# Side-chain swaps in a nanobody against a peptidyl-prolyl isomerase

The site on this peptidyl-prolyl cis-trans isomerase posed a mixed chemical problem: a binder had to complement an aromatic pocket while accommodating the charged side chains and glycine- and proline-rich loop around it. All structures and binding outcomes were computed from models of the complex, not measured.

Target sequence: MNGMKVETLKQGSGEESKNGDTVNVHYTGTLEDGTKFDSSVDRNQPFSFTLGAGQVIKGWDLGVLGMKIGEKRKLTIPSDLGYGSTGTPGGPIPPNATLIFEVELLGINN

Starting nanobody: QVQLVETGGGLVQPGGSLKLSCAASGSTIRFYNMGWYRQAPGKQRELVATMFYGGTTYSEDSVKGRFTISRDNAKNTVYLQMNSLKPEDTAVYYCNAKPGAIALEGYWGQGTQVTVSS

Predicted starting complex, target first:
């Protein structure tokens, strides 16, 4: 799937998320070596975005599409669908990083 | 949802100092990645300095050692201390707030003008 690995960790139910939906998620992101670089769970603050709108890295727009509420996915995102050869200069993501996310869909359009 | 207002710009002589403030409202910025950007006439907006919510900071080479970003979470405000100003620092300075590393878009202020001239 676009060089991206998608694993279902927990099944959800109900309608699937679609492009144009505002989705609410909890997530934790790590590098391949296990280093955590971001987590909405640590902030105790769900993250919301408009799916398919380029508000997040491309691997997320592709990997969150079709999730049902309660579903949890593990996304292994190659750098071409993440931050590429640039990474986040001065930030937590190095050049050419593969990103690993656990993402749980909490709500759709809520 | 986050509104950002920059203040503290002005006209200053080369070698002078200014301290910019970015006051936030609508949400606490405690967990946001905060940044200062600038745009000179006819140029693209460029990153100046960032502070990640964990406290790590980054500054571009052109301002390293002269500009310092800081944050006061109690006042919901981020600052840019600018020392040893040069004419090439003349630009509109913008504050930016991004909620975590995953967001490609963030919230922008309207900017404050900094002019370094004799």
């Amino acid at each position: 799937m676009n060089g991206m690995k998608v694993e279902t960790l927990k099944q959800g139910s109900g309608e699937e998320s679609k492009n144009g939906d505002t989705v609410n998620v909890h997530y934790t992101g790590t590098l391949e070596d296990g280093t955590k670089f971001d987590s909405s769970v640590d902030r105790n603050q769900p993250f919301s975005f408009t799916l398919g709108a380029g508000q997040v890295i491309k691997g997320w727009d592709l990997g969150v599409l079709g999730m049902k509420i309660g579903e949890k996915r593990k996304l292994t995102i190659p750098s071409d669908l993440g931050y590429g050869s640039t990474g986040t200069p001065g930030g937590p993501i190095p050049p050419n990083a593969t990103l690993i996310f656990e993402v749980e869909l909490l709500g759709i359009n809520n | 949802q986050v509104q950002l207002v920059e203040t503290g710009g002005g006209l200053v002589q080369p070698g002078g100092s200014l301290k910019l403030s970015c006051a936030a409202s609508g949400s606490t910025i405690r967990f946001y990645n905060m940044g200062w950007y600038r745009q000179a006439p006819g140029k693209q907006r460029e990153l100046v300095a960032t502070m990640f919510y964990g406290g790590t900071t980054y500054s571009e080479d052109s301002v390293k050692g002269r500009f310092t970003i800081s944050r006061d979470n109690a006042k919901n405000t981020v600052y840019l201390q600018m020392n040893s100003l040069k004419p090439e620092d003349t630009a509109v300075y913008y504050c930016n707030a991004k909620p975590g590393a995953i967001a490609l878009e963030g919230y922008w202020g309207q900017g404050t003008q900094v002019t370094v001239s004799s």

Residues are numbered sequentially along each chain, not by an antibody scheme. Each trial was made on the best design so far and compared with it.

Trial 1. Ala101→Leu changed a CDR3 residue that touched target Asp38 and hydrogen-bonded through its backbone to Asp38 and Tyr83. The modelled interaction got stronger, and the swap was kept. Leucine preserved those bonds and reached target Phe37 and Pro92, probably covering nonpolar surface that alanine was too short to meet.

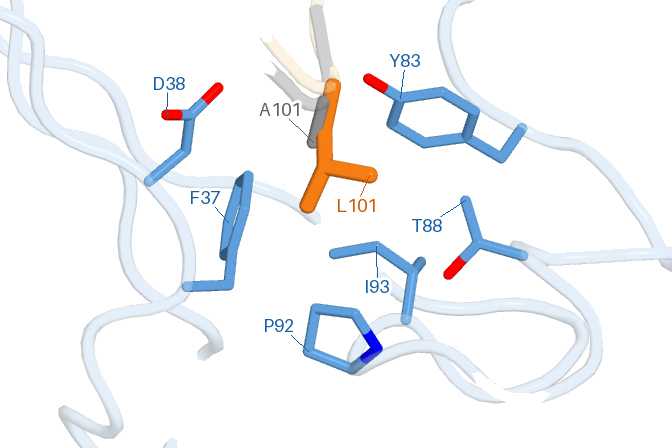
Ala101→Leu near target Phe37, Asp38 and Pro92, with the old side chain gray, the new one orange and target residues blue. These views use one predicted model apiece and draw its polar contacts as dashes; a bond that most other predictions lack is treated as absent in the text.

Trial 2. Phe52→Tyr + Ala103→Asp altered a CDR2 contact with target Gly90 and Gly91 and a CDR3 contact with target Phe47. The pair was predicted to improve binding greatly and was carried forward. Tyr52 lay along the target loop from Thr88 to Pro92 and hydrogen-bonded to the Pro89 backbone, while binder Thr56 gained a bond to the Gly90 backbone. Asp103 still touched Phe47. The contacts pointed to the new hydroxyl, but neither swap was tested alone.

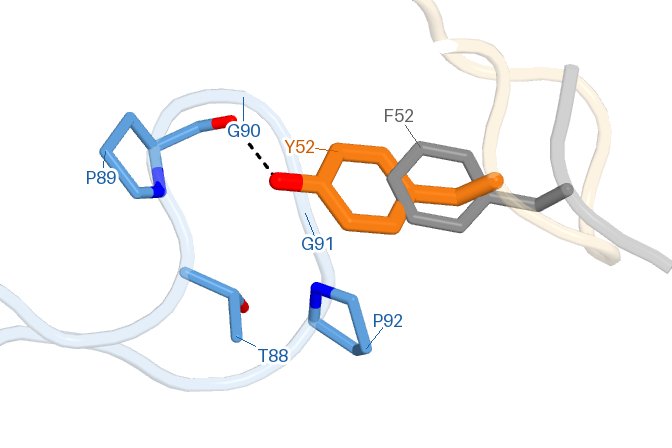
Phe52→Tyr beside the target loop from Thr88 to Pro92.

Trial 3. Asn33→Leu + Gly54→Asp + Leu101→Met + Ile102→Pro changed two residues without steady contacts and two at the centre of the interface. Leu101 adjoined target Phe37, Asp38, Pro92 and Ile93; Ile102 occupied the pocket of target Tyr27, Phe47, Val56, Ile57, Trp60 and Phe101. The variant was predicted to bind far more weakly. Its pose shifted, and although Asp54 formed a salt bridge with target Lys58, positions 101 and 102 lost their backbone hydrogen bonds. Proline, lacking an amide hydrogen, may have contributed.

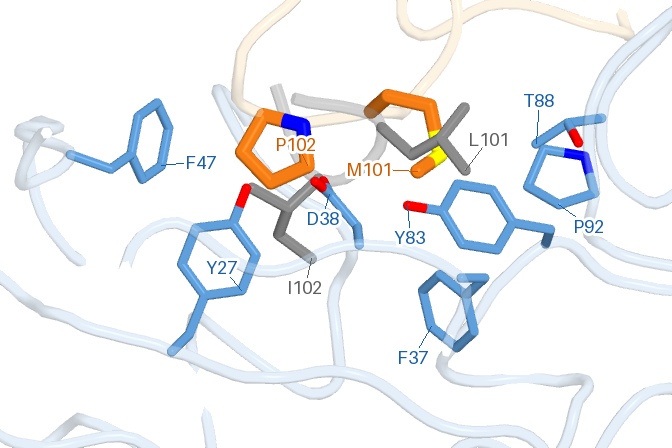
Ile102→Pro and Leu101→Met with target Tyr27, Phe37, Asp38 and Phe47.

Trial 4. Ile102→Val shortened the side chain in that pocket by one carbon. The swap was predicted to be tolerated, with essentially no change, and isoleucine stayed. Valine lost target Tyr27, Val56 and the backbone bond to Asp38, but gained a backbone bond to Ile57, which may have compensated.

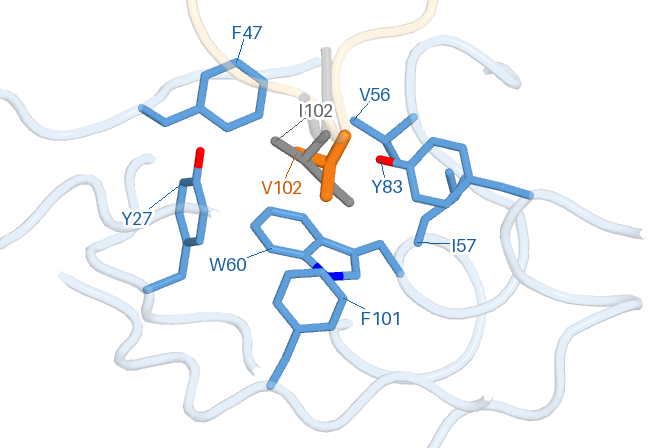
Ile102→Val among target Phe47, Ile57, Trp60 and Phe101.

Trial 5. Leu104→Glu replaced a residue that rested against target Gln55, Val56 and Ile57 and shared a backbone hydrogen bond with Gln55. It was predicted to be severely damaging. Glutamate retained these contacts and binder Glu105 gained a bond to Gln55, although Leu101 lost target Phe37. The likely cost was stripping water from a carboxylate beside nonpolar side chains.

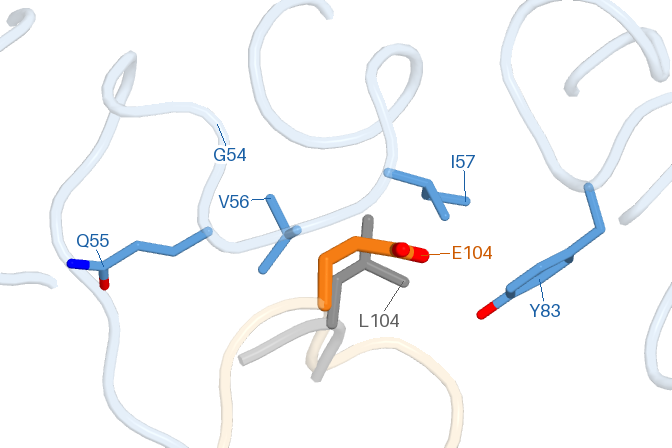
Leu104→Glu next to target Gln55, Val56 and Ile57.

Trial 6. Tyr52→Phe + Gly100→Ala removed the hydroxyl at the target Pro89 loop and added a methyl where glycine only grazed target Tyr27, Asp38 and Arg43. The result was far inferior by the score. Phe52 lost Thr88 and Pro89, and the bond from binder Thr56 to Gly90 disappeared. Ala100 met Tyr27 and Phe47, while Ile102 lost Tyr27 and its bond to Asp38. Both a looser hold on the loop and crowding at the pocket were plausible causes.

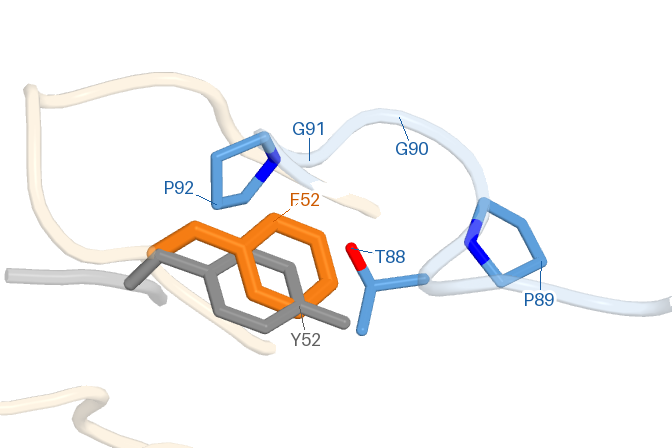
Tyr52→Phe beside target Pro89, Gly90, Gly91 and Pro92.

Trial 7. Phe31→Trp + Tyr52→Leu exchanged the rings lying against target Arg43 and the Thr88–Pro92 loop, respectively. The modelled interaction got much weaker. Trp31 still met Arg43, but Leu52 only brushed target Phe37 and Pro92, and binder Thr56 and Tyr58 also lost loop contacts. Leucine probably could not replace a flat, hydrogen-bonding ring, though tryptophan's share remained unknown.

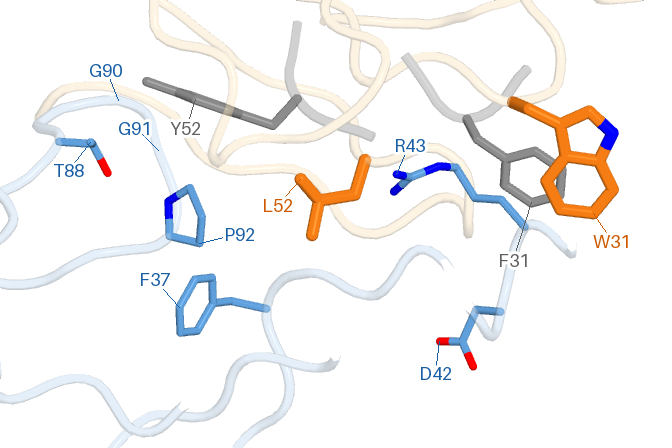
Tyr52→Leu and Phe31→Trp with target Phe37, Arg43 and Pro92.

Trial 8. Ile102→Ala + Asp103→Gly trimmed the pocket residue and its neighbour, which touched target Phe47. This was predicted to impair binding greatly, and no reliable pose emerged. An underfilled pocket and a more flexible CDR3 were possible explanations.

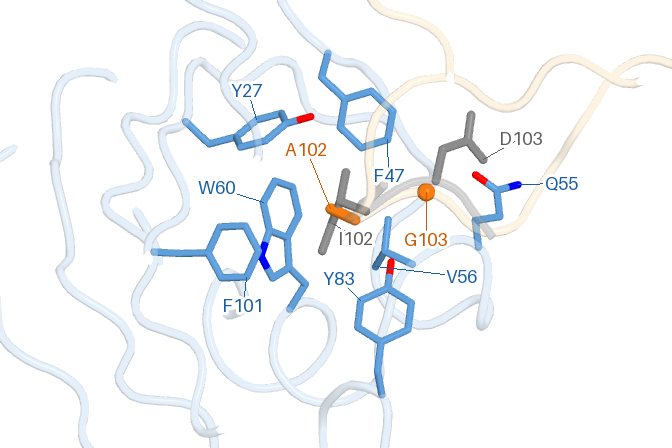
Ile102→Ala and Asp103→Gly with target Tyr27, Phe47 and Trp60.

Trial 9. Tyr58→Gln + Gly100→Glu + Leu101→Asn + Ile102→Trp replaced a ring against target Pro89 and Gly90, along with the CDR3 stretch running past target Asp38 into the pocket. The combination was predicted to be highly damaging. The model could not place the binder confidently, so lost nonpolar contact could not be distinguished from excess bulk.

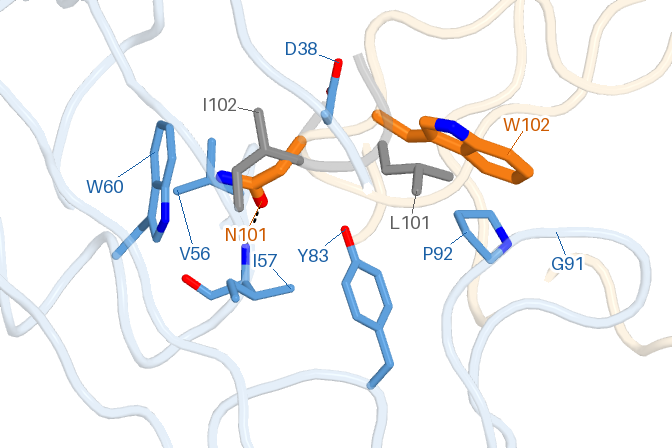
Ile102→Trp and Leu101→Asn with target Asp38, Trp60 and Tyr83.

Trial 10. Tyr58→Asn + Leu104→Pro changed the contacts with target Pro89 and Gly90 and with target Gln55 to Ile57. Much weaker binding was predicted, with no dependable pose. Proline may have disrupted the backbone pairing with Gln55, while asparagine offered the loop less surface.

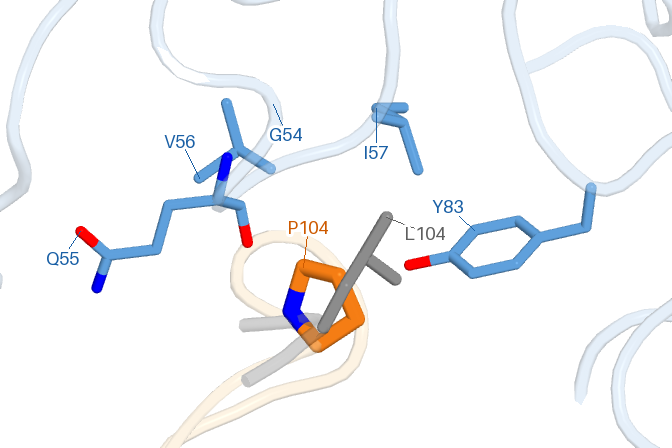
Leu104→Pro, laid onto the earlier design's pose, near target Gln55, Val56 and Ile57.

Trial 11. Tyr58→Lys + Ile102→Leu put a charge in place of the ring against target Pro89 and Gly90 and moved the branch point of the pocket side chain. By the score, the variant was greatly inferior. Its placement was uncertain, and either the missing ring or leucine's shape could have been responsible.

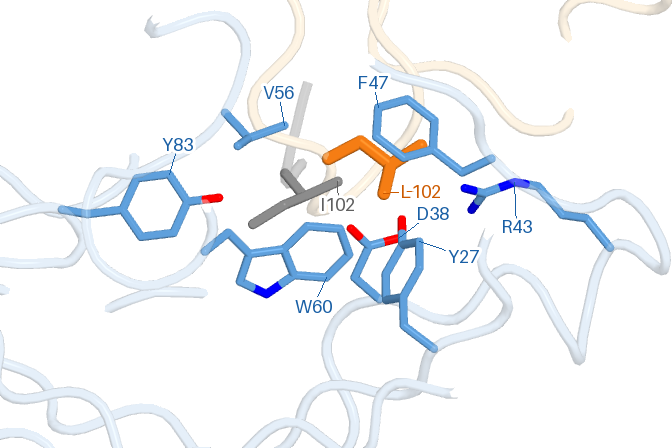
Ile102→Leu, laid onto the earlier design's pose, among target Tyr27, Phe47 and Trp60.

Trial 12. Tyr52→Thr + Thr56→His replaced the binder residues that hydrogen-bonded to the target backbone at Pro89 and Gly90. The modelled interaction weakened sharply. Thr52 and His56 made only glancing contact with Gly91 and Gly90, respectively. Threonine's hydroxyl probably sat on too short a side chain to stand in for tyrosine's.

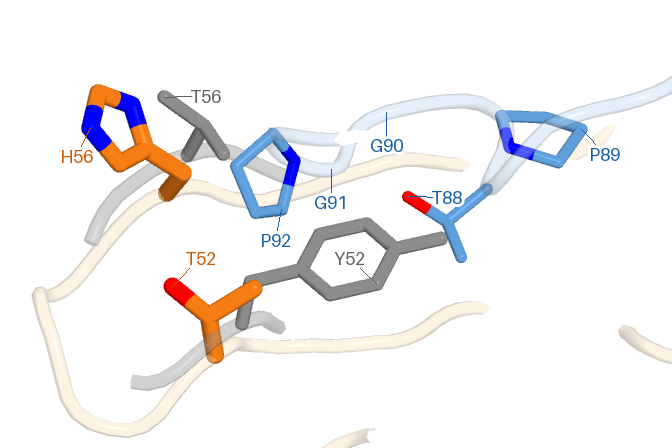
Tyr52→Thr and Thr56→His beside target Pro89, Gly90 and Gly91.

Trial 13. Ile102→Met placed an unbranched side chain where isoleucine met the target's aromatic pocket. Predicted binding was about the same, and the swap was not adopted. Methionine kept the pocket's side-chain contacts except target Phe101 and, like valine, traded the backbone bond to Asp38 for one to Ile57. Its flexibility probably let it adapt.

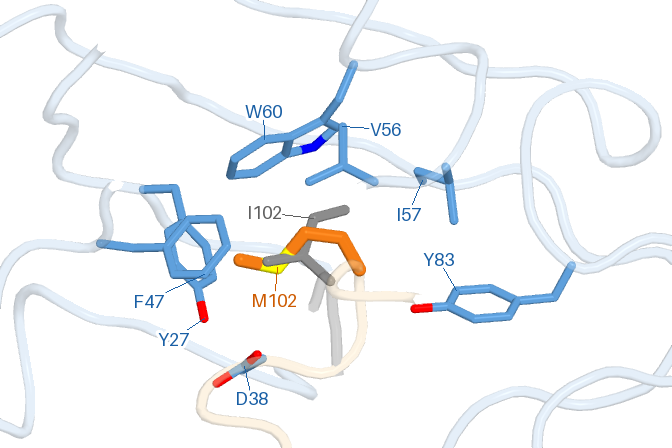
Ile102→Met among target Tyr27, Phe47, Ile57 and Trp60.

Trial 14. Gly100→Val added a branched side chain where glycine had skimmed target Tyr27, Asp38 and Arg43. This swap alone was predicted to impair binding severely and left no trustworthy pose. Together with the earlier alanine and glutamate variants, it suggested little room here, or a backbone conformation best suited to glycine.

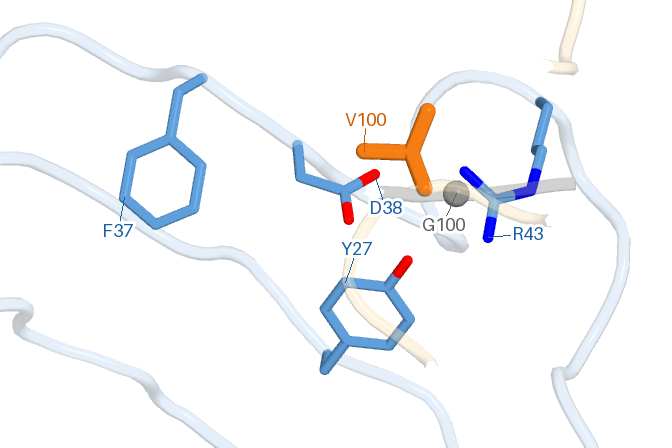
Gly100→Val, laid onto the earlier design's pose, near target Tyr27, Asp38 and Arg43.

Trial 15. Asp103→Ile made the residue against target Phe47 nonpolar. The design was predicted to bind much more weakly. Ile103 still touched Phe47, but binder Thr56 lost its bond to Gly90, and Ile102 lost Tyr27 and exchanged its Asp38 bond for one to Ile57. Similar shifts accompanied the neutral Ile102→Val swap, so contacts explained little; aspartate may have better supported the shape of CDR3.

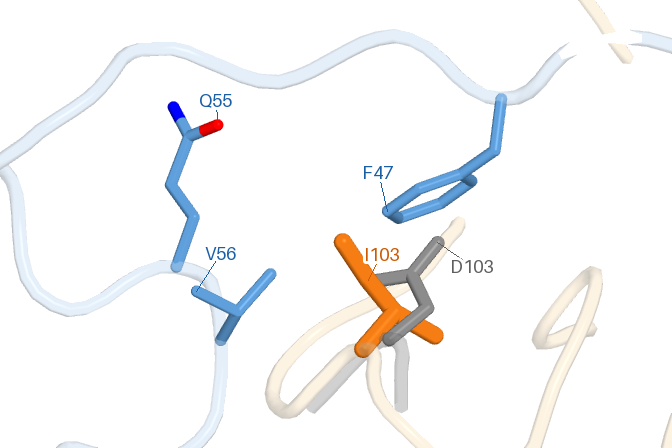
Asp103→Ile with target Phe47, Gln55 and Val56.

Trial 16. Phe31→Leu + Asn33→Leu + Tyr53→Phe + Ile102→Val changed a contact with target Arg43, two residues without steady contacts, and the pocket residue. The set was predicted to be advantageous and became the best design so far. Leu31 touched target Arg43 and Gln45, Phe53 met Asp38 and Arg43, and Leu33 had no steady partner. Val102 sat as in trial 4, and binder Thr56 lost its Gly90 bond. Since valine alone had been neutral, broader coverage around Arg43 was a plausible source of the gain, though no swap could be credited individually.

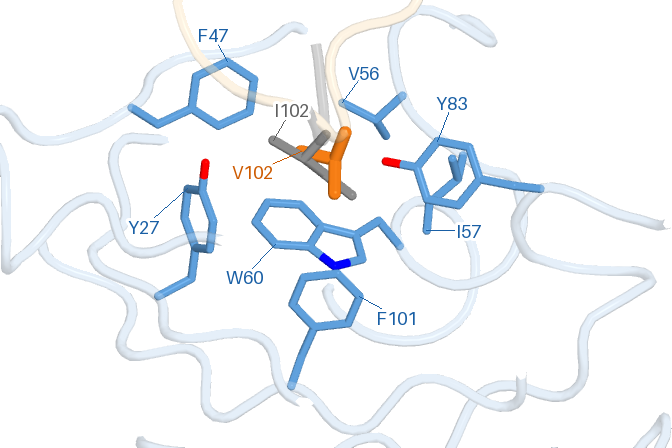
Ile102→Val among target Phe47, Ile57, Trp60 and Tyr83.

Trial 17. Tyr52→Arg + Thr56→Ile + Gly100→Glu + Asp103→Ile altered the binder's tyrosine on the Pro89 loop, a marginal contact with target Gly90, the glycine near target Arg43 and the aspartate against target Phe47. The modelled interaction got far weaker. Arg52 retained only Pro92, Ile56 had no steady contact, and Ile103 stayed against Phe47. Glu100 gained a salt bridge with Arg43 and a hydrogen bond to Tyr27, but lay near the like-charged Asp38. Binder Pro99 and Leu101 lost backbone bonds to Arg43 and Asp38, respectively. These losses probably outweighed the new polar contacts.

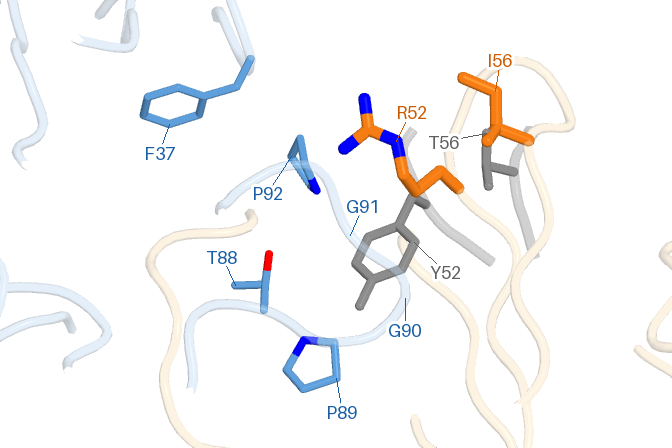
Tyr52→Arg and Thr56→Ile beside target Pro89, Gly90 and Pro92.

The best design overall came from trial 16 and carried Phe31→Leu + Asn33→Leu + Phe52→Tyr + Tyr53→Phe + Ala101→Leu + Ile102→Val + Ala103→Asp. It had a confidently modelled interface and was predicted to bind far more tightly than the starting nanobody.

Final nanobody: QVQLVETGGGLVQPGGSLKLSCAASGSTIRLYLMGWYRQAPGKQRELVATMYFGGTTYSEDSVKGRFTISRDNAKNTVYLQMNSLKPEDTAVYYCNAKPGLVDLEGYWGQGTQVTVSS

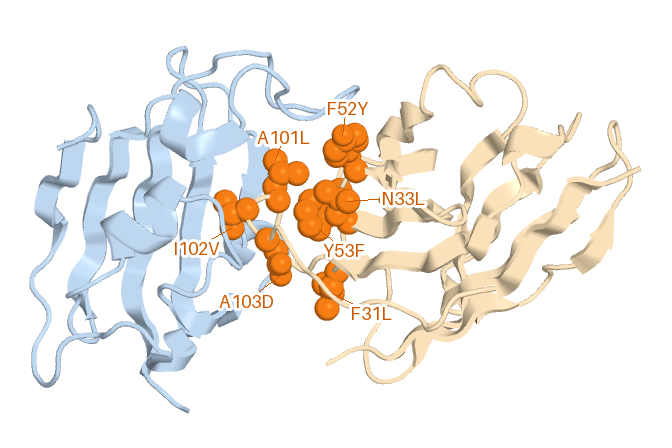
The whole final complex, with the target pale blue, the binder pale orange and side chains that differ from the start as orange spheres.

For this target, the predictions favored a CDR3 that combined nonpolar side chains with backbone hydrogen bonds: Leu101 against target Phe37, valine, isoleucine or methionine at 102 in the aromatic pocket, and Leu104 against target Val56 and Ile57. Glycine was preferred at binder position 100, and aspartate over isoleucine at 103. In CDR2, they favored Tyr52 for its ring and its bond to the target Pro89 backbone, with Tyr58 alongside, although that residue was never changed alone. Binder Leu31 and Phe53 around target Arg43 were supported only as part of a combination.

The predictions argued against a side chain at 100, a negative charge at 104 and replacement of Tyr52. Variants with proline at 102 or 104, or with alanine, leucine or tryptophan at 102, also scored poorly, always alongside other swaps. New salt bridges did not rescue designs that lost backbone hydrogen bonds.